Interviewer: The target is serine protease spb1 from Bdellovibrio, possibly just one domain of it: MKVLLLLISIGAFLGCARPDYISAQEWQRLNGNPLPANTCTGEFKALGICARLQWTKTPNSTEAQEFLLELQGDTSLFDDISIILWMPSMGHGSAPVKIEKLSATQYRITNVYFIMPGDWDVRMSLKKSGQTLDQLFIPLMVP

The starting nanobody, numbered sequentially along its chain, is: DVQLQASGGGSVQAGGSLRLSCVASQNLSDDVLMGWYRQVPGSQRERVALIINTITIYAGSVEGRFTISRDNAKNSIYLQMNNLKPEDSAVYYCRAYVGEDYWGQGTQVTVSS

Here is the predicted structure of the unmutated complex.
């Protein structure tokens, strides 16, 4: 009788496993394009919503990462968000990211894997009832 | 290049109604976000109503009193304003967002008490 090895952790992760996030300023300095401190990483211009991305590690093509997405503005205007990783010069994306809503203004984005070095976009869409209301593309250089 | 022409403003007494119209210079598809904004001198322009496809969104201060609508056959959006209050007095601007902003020149609404 083959005992099914349930390697399934009944891992109720009690407590807060918090990744160390780097500031948007540190992230941008490491990419060689400094921005003023406490500014938005980008703006959803149709709805006037500021997006700030804070990463756990400098974005790279060797391992999966994650970032905290913080939104400033009227977040009641949308009910869903989609995020993809895209290489415009190559015309392809990467594996789907995972999106965890933490609050009305904060999301944790995991499984962020840039499968090769180069120019990437983090492409974000704000949606309501399945329809796209606004889009924001954050370009970045991934070593 | 998109041009927007807003009209229908005027003076009314509190409790009255007005209907604003905005005509686009070309046919814009339903998935183009359009809307109405208003501005009082010395203040920032504020969002009043948005429309995209079948979705409408209203500022809390006007919900239940104002209705935005679209008539694609006339390349137009409208704002029906009912139960007007003195605080609704402003210049009203229509907007279309097509990768960038396009604004009408505005129409004055004045509500007297």
């Amino acid at each position: 009788m083959k005992v099914l090895l349930l390697l399934i952790s009944i891992g109720a992760f009690l407590g807060c496993a918090r990744p160390d996030y780097i500031s948007a300023q540190e992230w941008q300095r490491l990419n060689g394009n400094p921005l003023p401190a406490n500014t938005c990483t980008g703006e959803f211009k149709a709805l006037g919503i500021c997006a700030r991305l804070q990463w756990t590690k400098t974005p790279n093509s060797t391992e999966a990462q994650e970032f905290l997405l913080e939104l400033q503005g009227d977040t009641s205007l949308f009910d869903d968000i989609s995020i993809i990783l895209w290489m415009p010069s190559m015309g392809h994306g990467s594996a789907p990211v995972k999106i965890e809503k933490l609050s009305a203004t904060q999301y944790r984005i995991t499984n962020v894997y840039f499968i090769m070095p180069g120019d990437w976009d983090v492409r974000m869409s704000l949606k309501k009832s399945g329809q796209t209301l606004d889009q924001l593309f954050i370009p970045l250089m991934v070593p | 290049d998109v041009q927007l022409q807003a009209s229908g403003g005027g003076s009314v007494q509190a409790g009255g109604s007005l209907r604003l119209s905005c005509v686009a210079s070309q046919n814009l598809s339903d998935d183009v976000l359009m809307g109405w904004y208003r501005q009082v001198p010395g203040s920032q322009r504020e969002r009043v109503a948005l429309i995209i496809n079948t979705i409408t969104i209203y500022a809390g201060s006007v919900e239940g009193r104002f209705t935005i609508s679209r008539d694609n056959a006339k390349n137009s959006i409208y704002l029906q304003m009912n139960n007007l209050k003195p605080e609704d007095s402003a210049v009203y601007y229509c907007r279309a967002y097509v990768g960038e902003d396009y604004w009408g020149q505005g129409t004055q609404v004045t509500v007297s008490s």

Designer: All structures and effects on binding here are a model's predictions, plausible guesses rather than measurements.

Interviewer: The first step is I57M, in the binder's CDR2. What does it do to the interaction?

Designer: Nothing notable; the predicted interaction holds. I57 rests against the target's K128, while methionine lies against the target's L77 instead. One hydrophobic side chain replaces another, and the exchange of partners seems to come out even. The starting design remains the baseline.

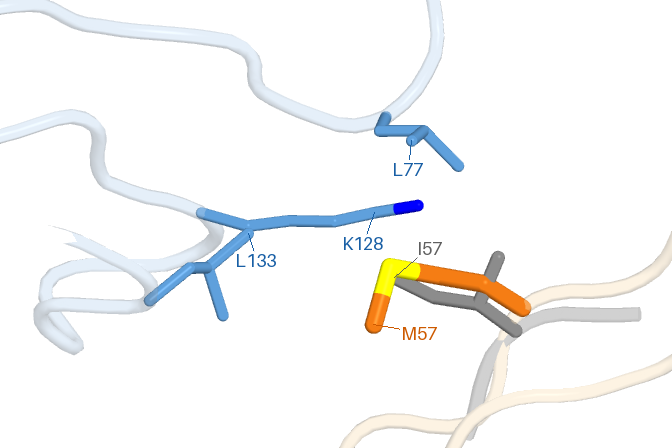
I57M near the target's L77, K128 and L133, with the old side chain gray, the new one orange and target residues blue. Dashes in these pictures mark polar contacts in a single prediction; only those that persist from model to model count as bonds in the text.

Interviewer: Does the I55V variant, also in CDR2, bind more tightly than the baseline?

Designer: No, about as tightly, by prediction. Valine keeps isoleucine's packing against the target's K128 and Q131 and also meets L133. The extra methyl group of isoleucine appears dispensable, but removing it brings no clear gain, so I55 stays.

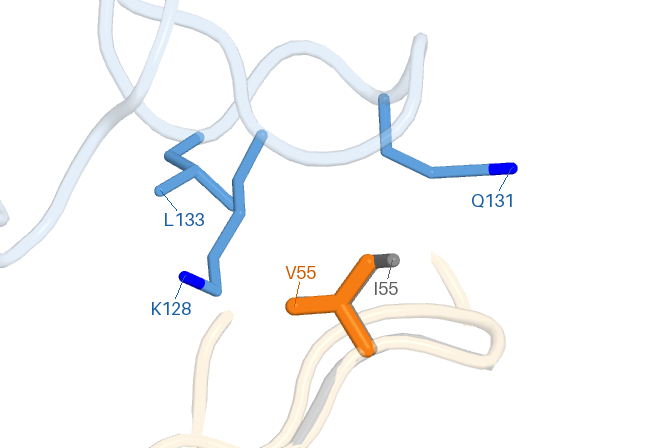
I55V beside the target's K128, Q131 and L133, with the old binder laid onto the new pose.

Interviewer: Should I expect the same trim at another CDR2 position, I52V, to leave binding intact or change it?

Designer: Expect a change for the better. I52 packs against the target's L133, whereas valine only grazes Q131, T132 and L133. Nearby, the binder's T54 gains a backbone hydrogen bond to Q131. The smaller side chain may let the loop settle better against this target strand. This variant becomes the baseline.

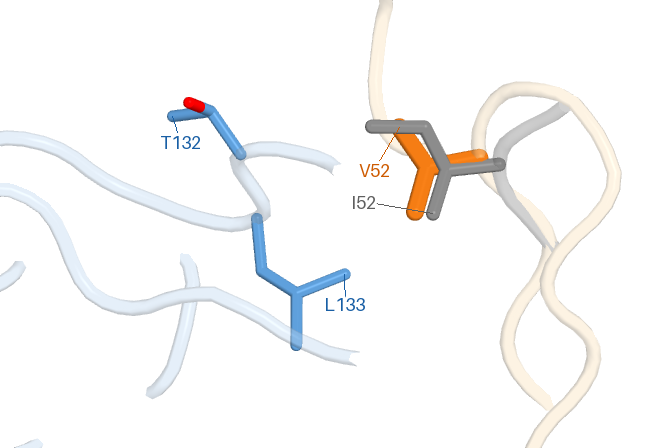
I52V next to the target's T132 and L133.

Interviewer: Good or bad for binding: L50Y and T54M in CDR2, together with Y97G in CDR3?

Designer: Very bad in the prediction, which no longer places the binder with confidence. In the baseline, L50 brushes the target's L47, T54 hydrogen bonds to Q131, and Y97 lies against K45 and A46. The mutations add bulk, remove a hydroxyl and strip away an aromatic ring all at once, so I can't single out a cause. None is kept.

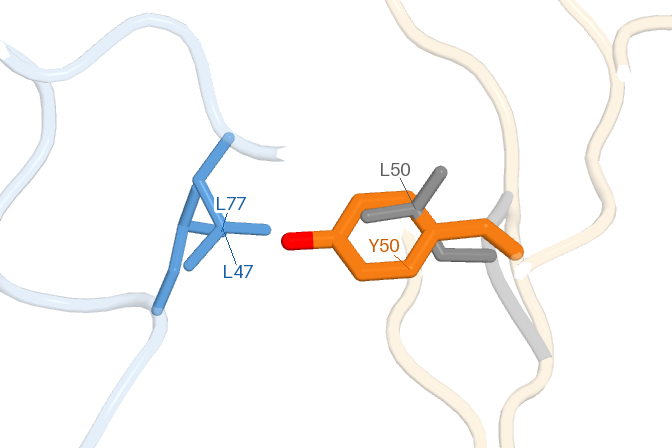
L50Y near the target's L47 and L77, with the variant laid onto the earlier pose.

Interviewer: What does L50S do on its own?

Designer: It greatly loosens the predicted interaction, leaving no reliable pose. Leucine's slight contact with the target's L47 hardly explains that. Perhaps it supports the binder's own surface in a way that small, polar serine cannot. L50 stays.

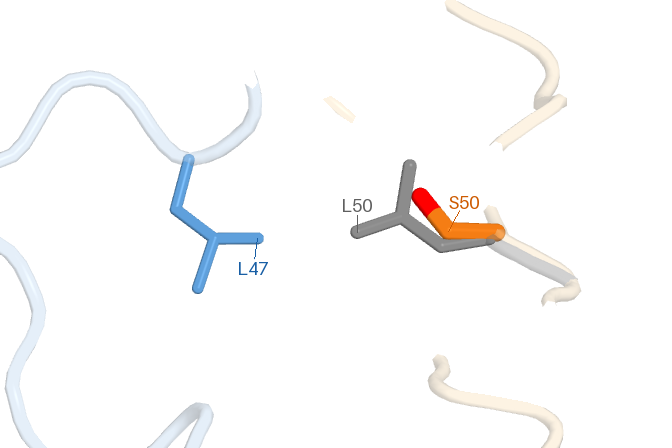
L50S beside the target's L47, with the variant laid onto the earlier pose.

Interviewer: Does N53G, in CDR2, bind more tightly than the baseline?

Designer: Yes, it is predicted to. N53 packs against the target's Q131 and hydrogen bonds to it, while glycine scarcely reaches it. The binder's T54 also loses its hydrogen bonds to Q131, so the contacts don't account for the gain. Glycine allows backbone angles that other residues find costly, which might suit this turn. G53 joins V52 in the baseline.

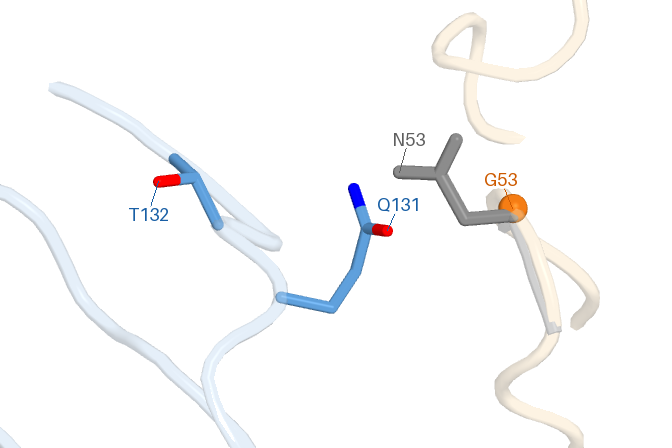
N53G next to the target's Q131 and T132.

Interviewer: Should I expect L33S, in CDR1, to leave binding intact or change it?

Designer: Expect it to get much worse; the model finds no convincing pose. L33 lightly touches the target's A46, L47 and L133, all nonpolar. Serine is shorter and polar, so it could leave a gap among them or unsettle the neighboring binder loops. The leucine is retained.

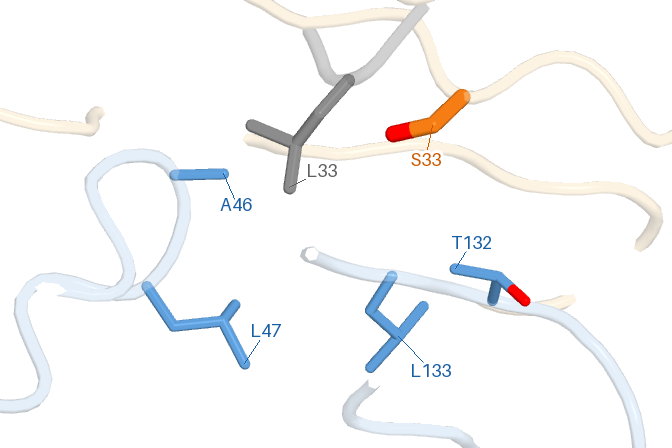
L33S near the target's A46, L47, T132 and L133.

Interviewer: Good or bad: T54S, I55V and Y97F together?

Designer: Good, as modelled, and all three enter the baseline. T54 has only a faint contact with the target's Q131 by now, and serine has no consistent one. V55 packs against K128 and Q131 as isoleucine does, and F97 covers K45 and A46 as tyrosine does, without the hydroxyl. Each side chain gets slightly smaller while the main packing survives. I55V alone is neutral on the starting design, but that doesn't tell us which mutation helps here.

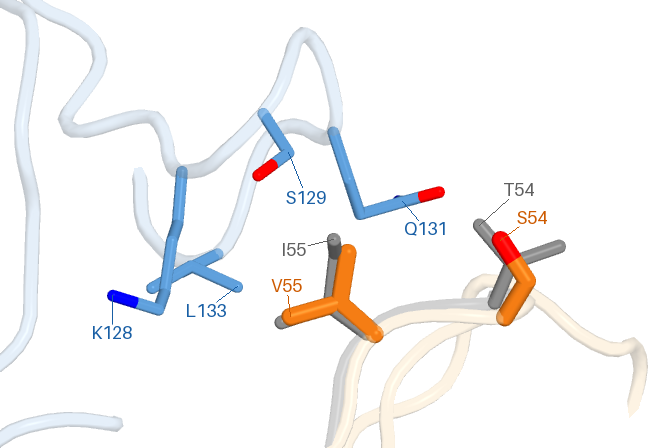
I55V and T54S near the target's K128, S129, Q131 and L133, with the old binder laid onto the new pose.

Interviewer: What does L28I, in CDR1, do to the interaction?

Designer: Predicted binding stays about the same. Neither leucine nor isoleucine makes lasting contact with the target, and the two are alike in size and hydrophobicity, so there is little for the interface to respond to. The baseline keeps L28.

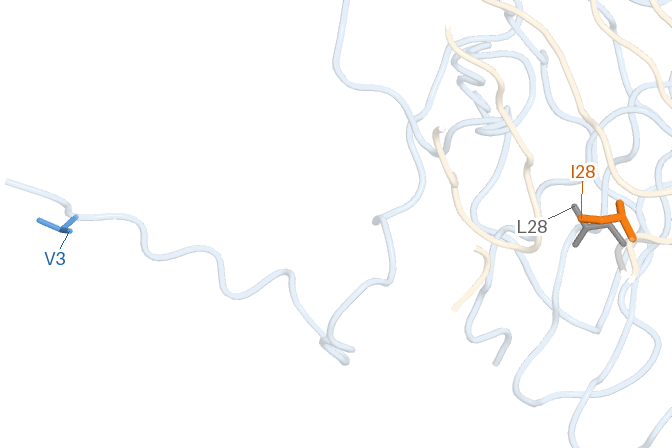
L28I, shown with the target's V3.

Interviewer: Does a variant with R95Y, F97Y and G99S, all in CDR3, bind more tightly?

Designer: No, far less tightly by prediction, with no dependable pose. R95 hydrogen bonds to the backbone of the target's K45 and A46 and packs against A46, and tyrosine cannot reproduce arginine's array of donors. F97 lies on the same two residues, while G99 has no regular partner. Since earlier baselines accommodate Y97, I suspect the loss of arginine, but this step doesn't isolate it. All three are dropped.

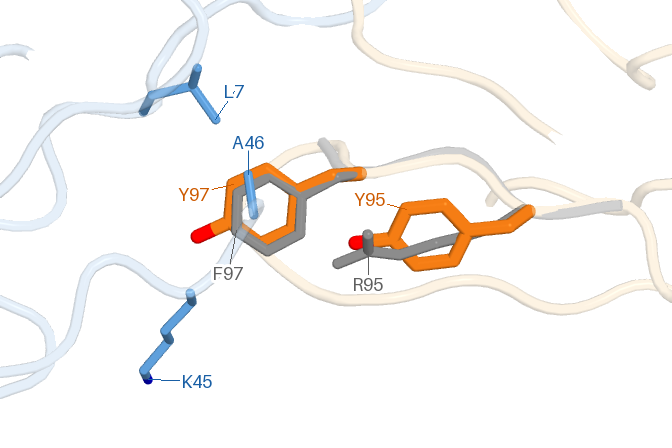
F97Y and R95Y near the target's L7, K45 and A46, with the variant laid onto the earlier pose.

Interviewer: Should I expect V55W to leave binding intact or change it?

Designer: Expect a large change for the worse, with the binder's placement becoming uncertain. Valine sits against the target's K128 and Q131, where isoleucine also fits. Tryptophan's broad, rigid rings are probably too much for that space. V55 stays.

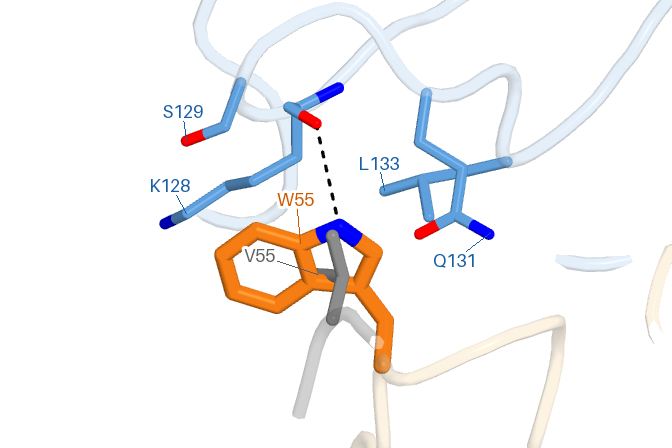
V55W beside the target's K128, S129, Q131 and L133.

Interviewer: Good or bad: G53N, which puts the asparagine back?

Designer: Bad, according to the model. Where glycine just skims the target's Q131, asparagine packs against it and hydrogen bonds to the backbone of T132. The binder's V55 gains contact with L133, while V52 loses its packing on Q131. That shift suggests asparagine changes how the loop sits. Glycine now comes out ahead in two backgrounds despite touching less, and it is kept.

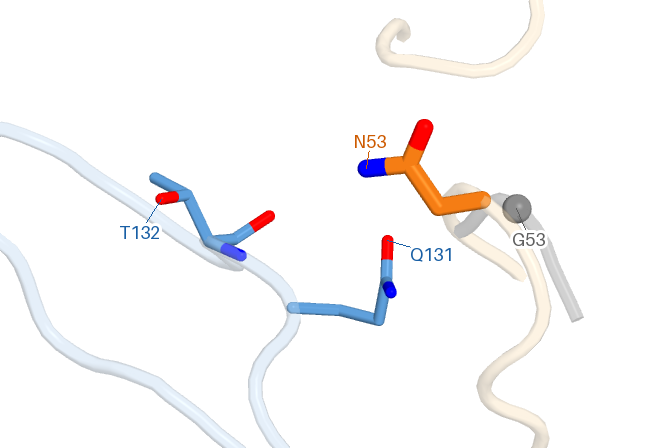
G53N next to the target's Q131 and T132.

Interviewer: What does D31W, in CDR1, do to the interaction?

Designer: It weakens the computed interaction. Aspartate makes only glancing contact with the target's Q131, and tryptophan does no more, so the contacts offer no explanation. A large hydrophobic group with nothing to bury itself against may be a poor trade for a charge that is comfortable in water. D31 remains.

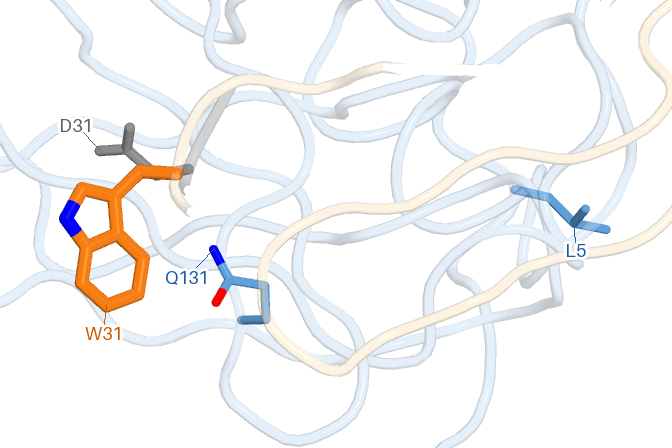
D31W, shown with the target's L5 and Q131.

Interviewer: Does combining S29Y in CDR1 with I57D and F97V give tighter binding than the baseline?

Designer: No, predicted binding is much weaker, and no clear pose emerges. S29 has no steady partner, but I57 now packs against both L77 and K128 of the target, and F97 against K45 and A46. Aspartate puts a charge beside a leucine, and valine gives up the aromatic face. Either could hurt, and the new tyrosine can't be excluded. The baseline is unchanged.

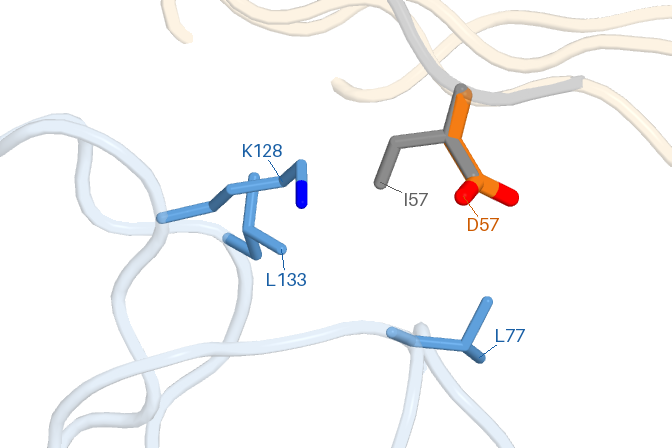
I57D near the target's L77, K128 and L133, with the variant laid onto the earlier pose.

Interviewer: Should I expect V55A to leave binding intact or change it?

Designer: Expect it to worsen, though less than with tryptophan. Alanine still meets the target's Q131 but loses valine's packing against K128, presumably because it is too short. The position seems to need a medium-sized side chain, and valine is retained.

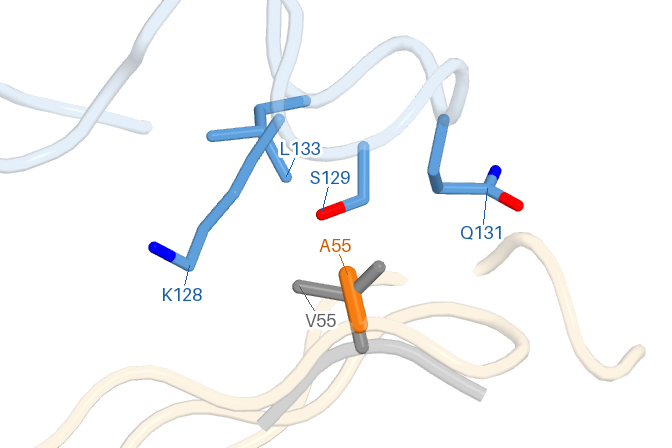
V55A beside the target's K128, S129, Q131 and L133.

Interviewer: Good or bad: F97L?

Designer: Very bad, as predicted; the model can't settle on a pose. Phenylalanine and tyrosine both lie against the target's K45 and A46. Leucine is hydrophobic too, so the likely requirement is the broad, flat ring, which can cover a lysine's carbon chain and the alanine next to it. F97 stays.

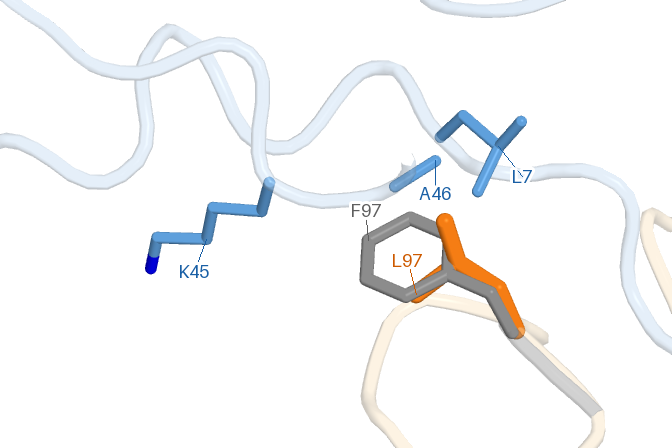
F97L near the target's L7, K45 and A46, with the variant laid onto the earlier pose.

Interviewer: What does V52Y do to the interaction?

Designer: It loosens the modelled interaction considerably. In this baseline, valine packs against the target's Q131 and L133. Tyrosine packs against T132 and L133 and adds a hydrogen bond to the T132 backbone, which sounds attractive. But valine also outperforms isoleucine here, so extra bulk may keep the loop from seating well. The mutation is not kept.

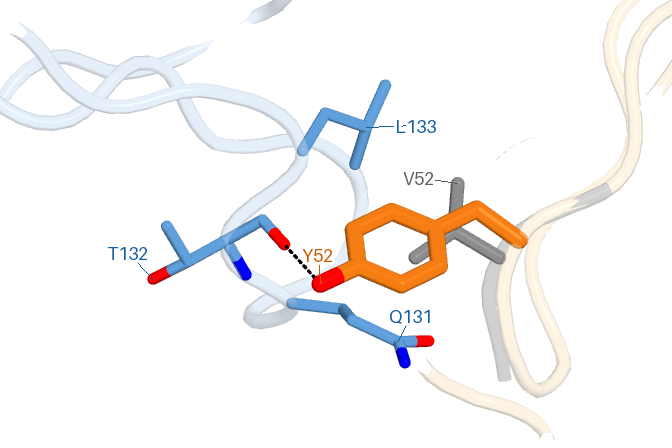
V52Y next to the target's Q131, T132 and L133.

Interviewer: Does the L33G variant bind more tightly than the baseline?

Designer: No, the prediction is far weaker binding and no trustworthy pose. Glycine removes the side chain that brushes the target's A46, L47 and L133. It adds no polar side chain yet fares like serine, which suggests the lost hydrophobic bulk is what matters. L33 stays.

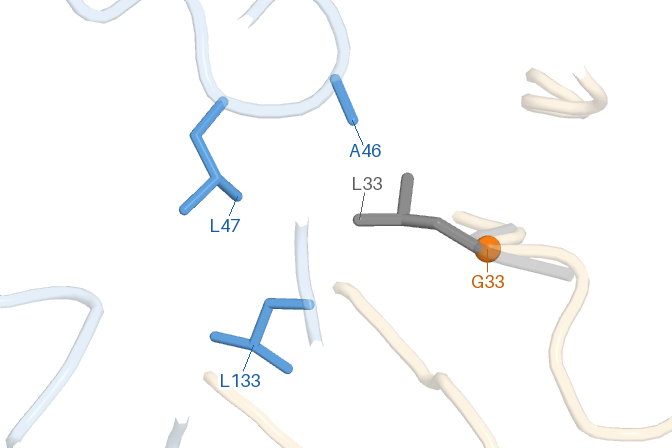
L33G near the target's A46, L47 and L133, with the variant laid onto the earlier pose.

Interviewer: Which design is best overall?

Designer: The one carrying I52V, N53G, T54S, I55V and Y97F. It is predicted to bind far better than the start, with a confidently modelled interface. Its sequence is: DVQLQASGGGSVQAGGSLRLSCVASQNLSDDVLMGWYRQVPGSQRERVALIVGSVTIYAGSVEGRFTISRDNAKNSIYLQMNNLKPEDSAVYYCRAFVGEDYWGQGTQVTVSS

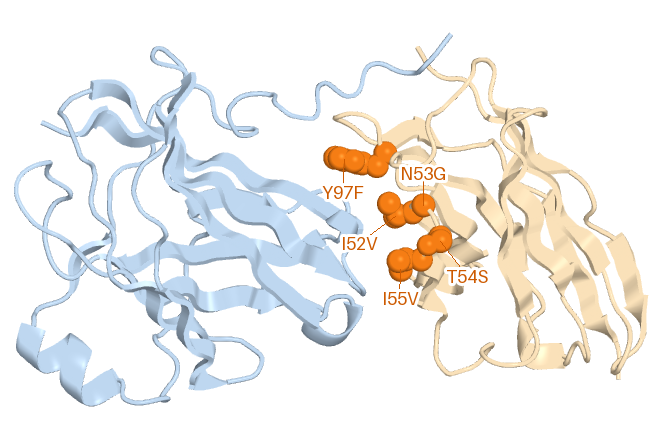
The final complex, with the target pale blue, the binder pale orange and side chains that differ from the start as orange spheres.

Interviewer: What does this target want from a binder?

Designer: The predictions favor a compact CDR2 against the target's K128, Q131 and L133: valine at binder position 52, glycine at 53, and valine or isoleucine at 55. Position 57 suits a hydrophobic residue such as isoleucine, reaching the target's L77 and K128.

At the target's K45 and A46 loop, they favor an aromatic ring at binder position 97, alongside R95 with its hydrogen bonds to the target backbone. The binder's framework R47 forms a salt bridge with the target's D74 and packs against L77. Both arginines look worth keeping, though R47 is never mutated and R95 never alone.

The predictions argue against large aromatics at binder positions 31, 52 and 55, alanine at 55, and leucine at 97. They also favor keeping the binder's L33 and L50, despite their light contacts. An added hydrogen bond is no guarantee of better predicted binding here, where a close fit of modest side chains seems to count for more.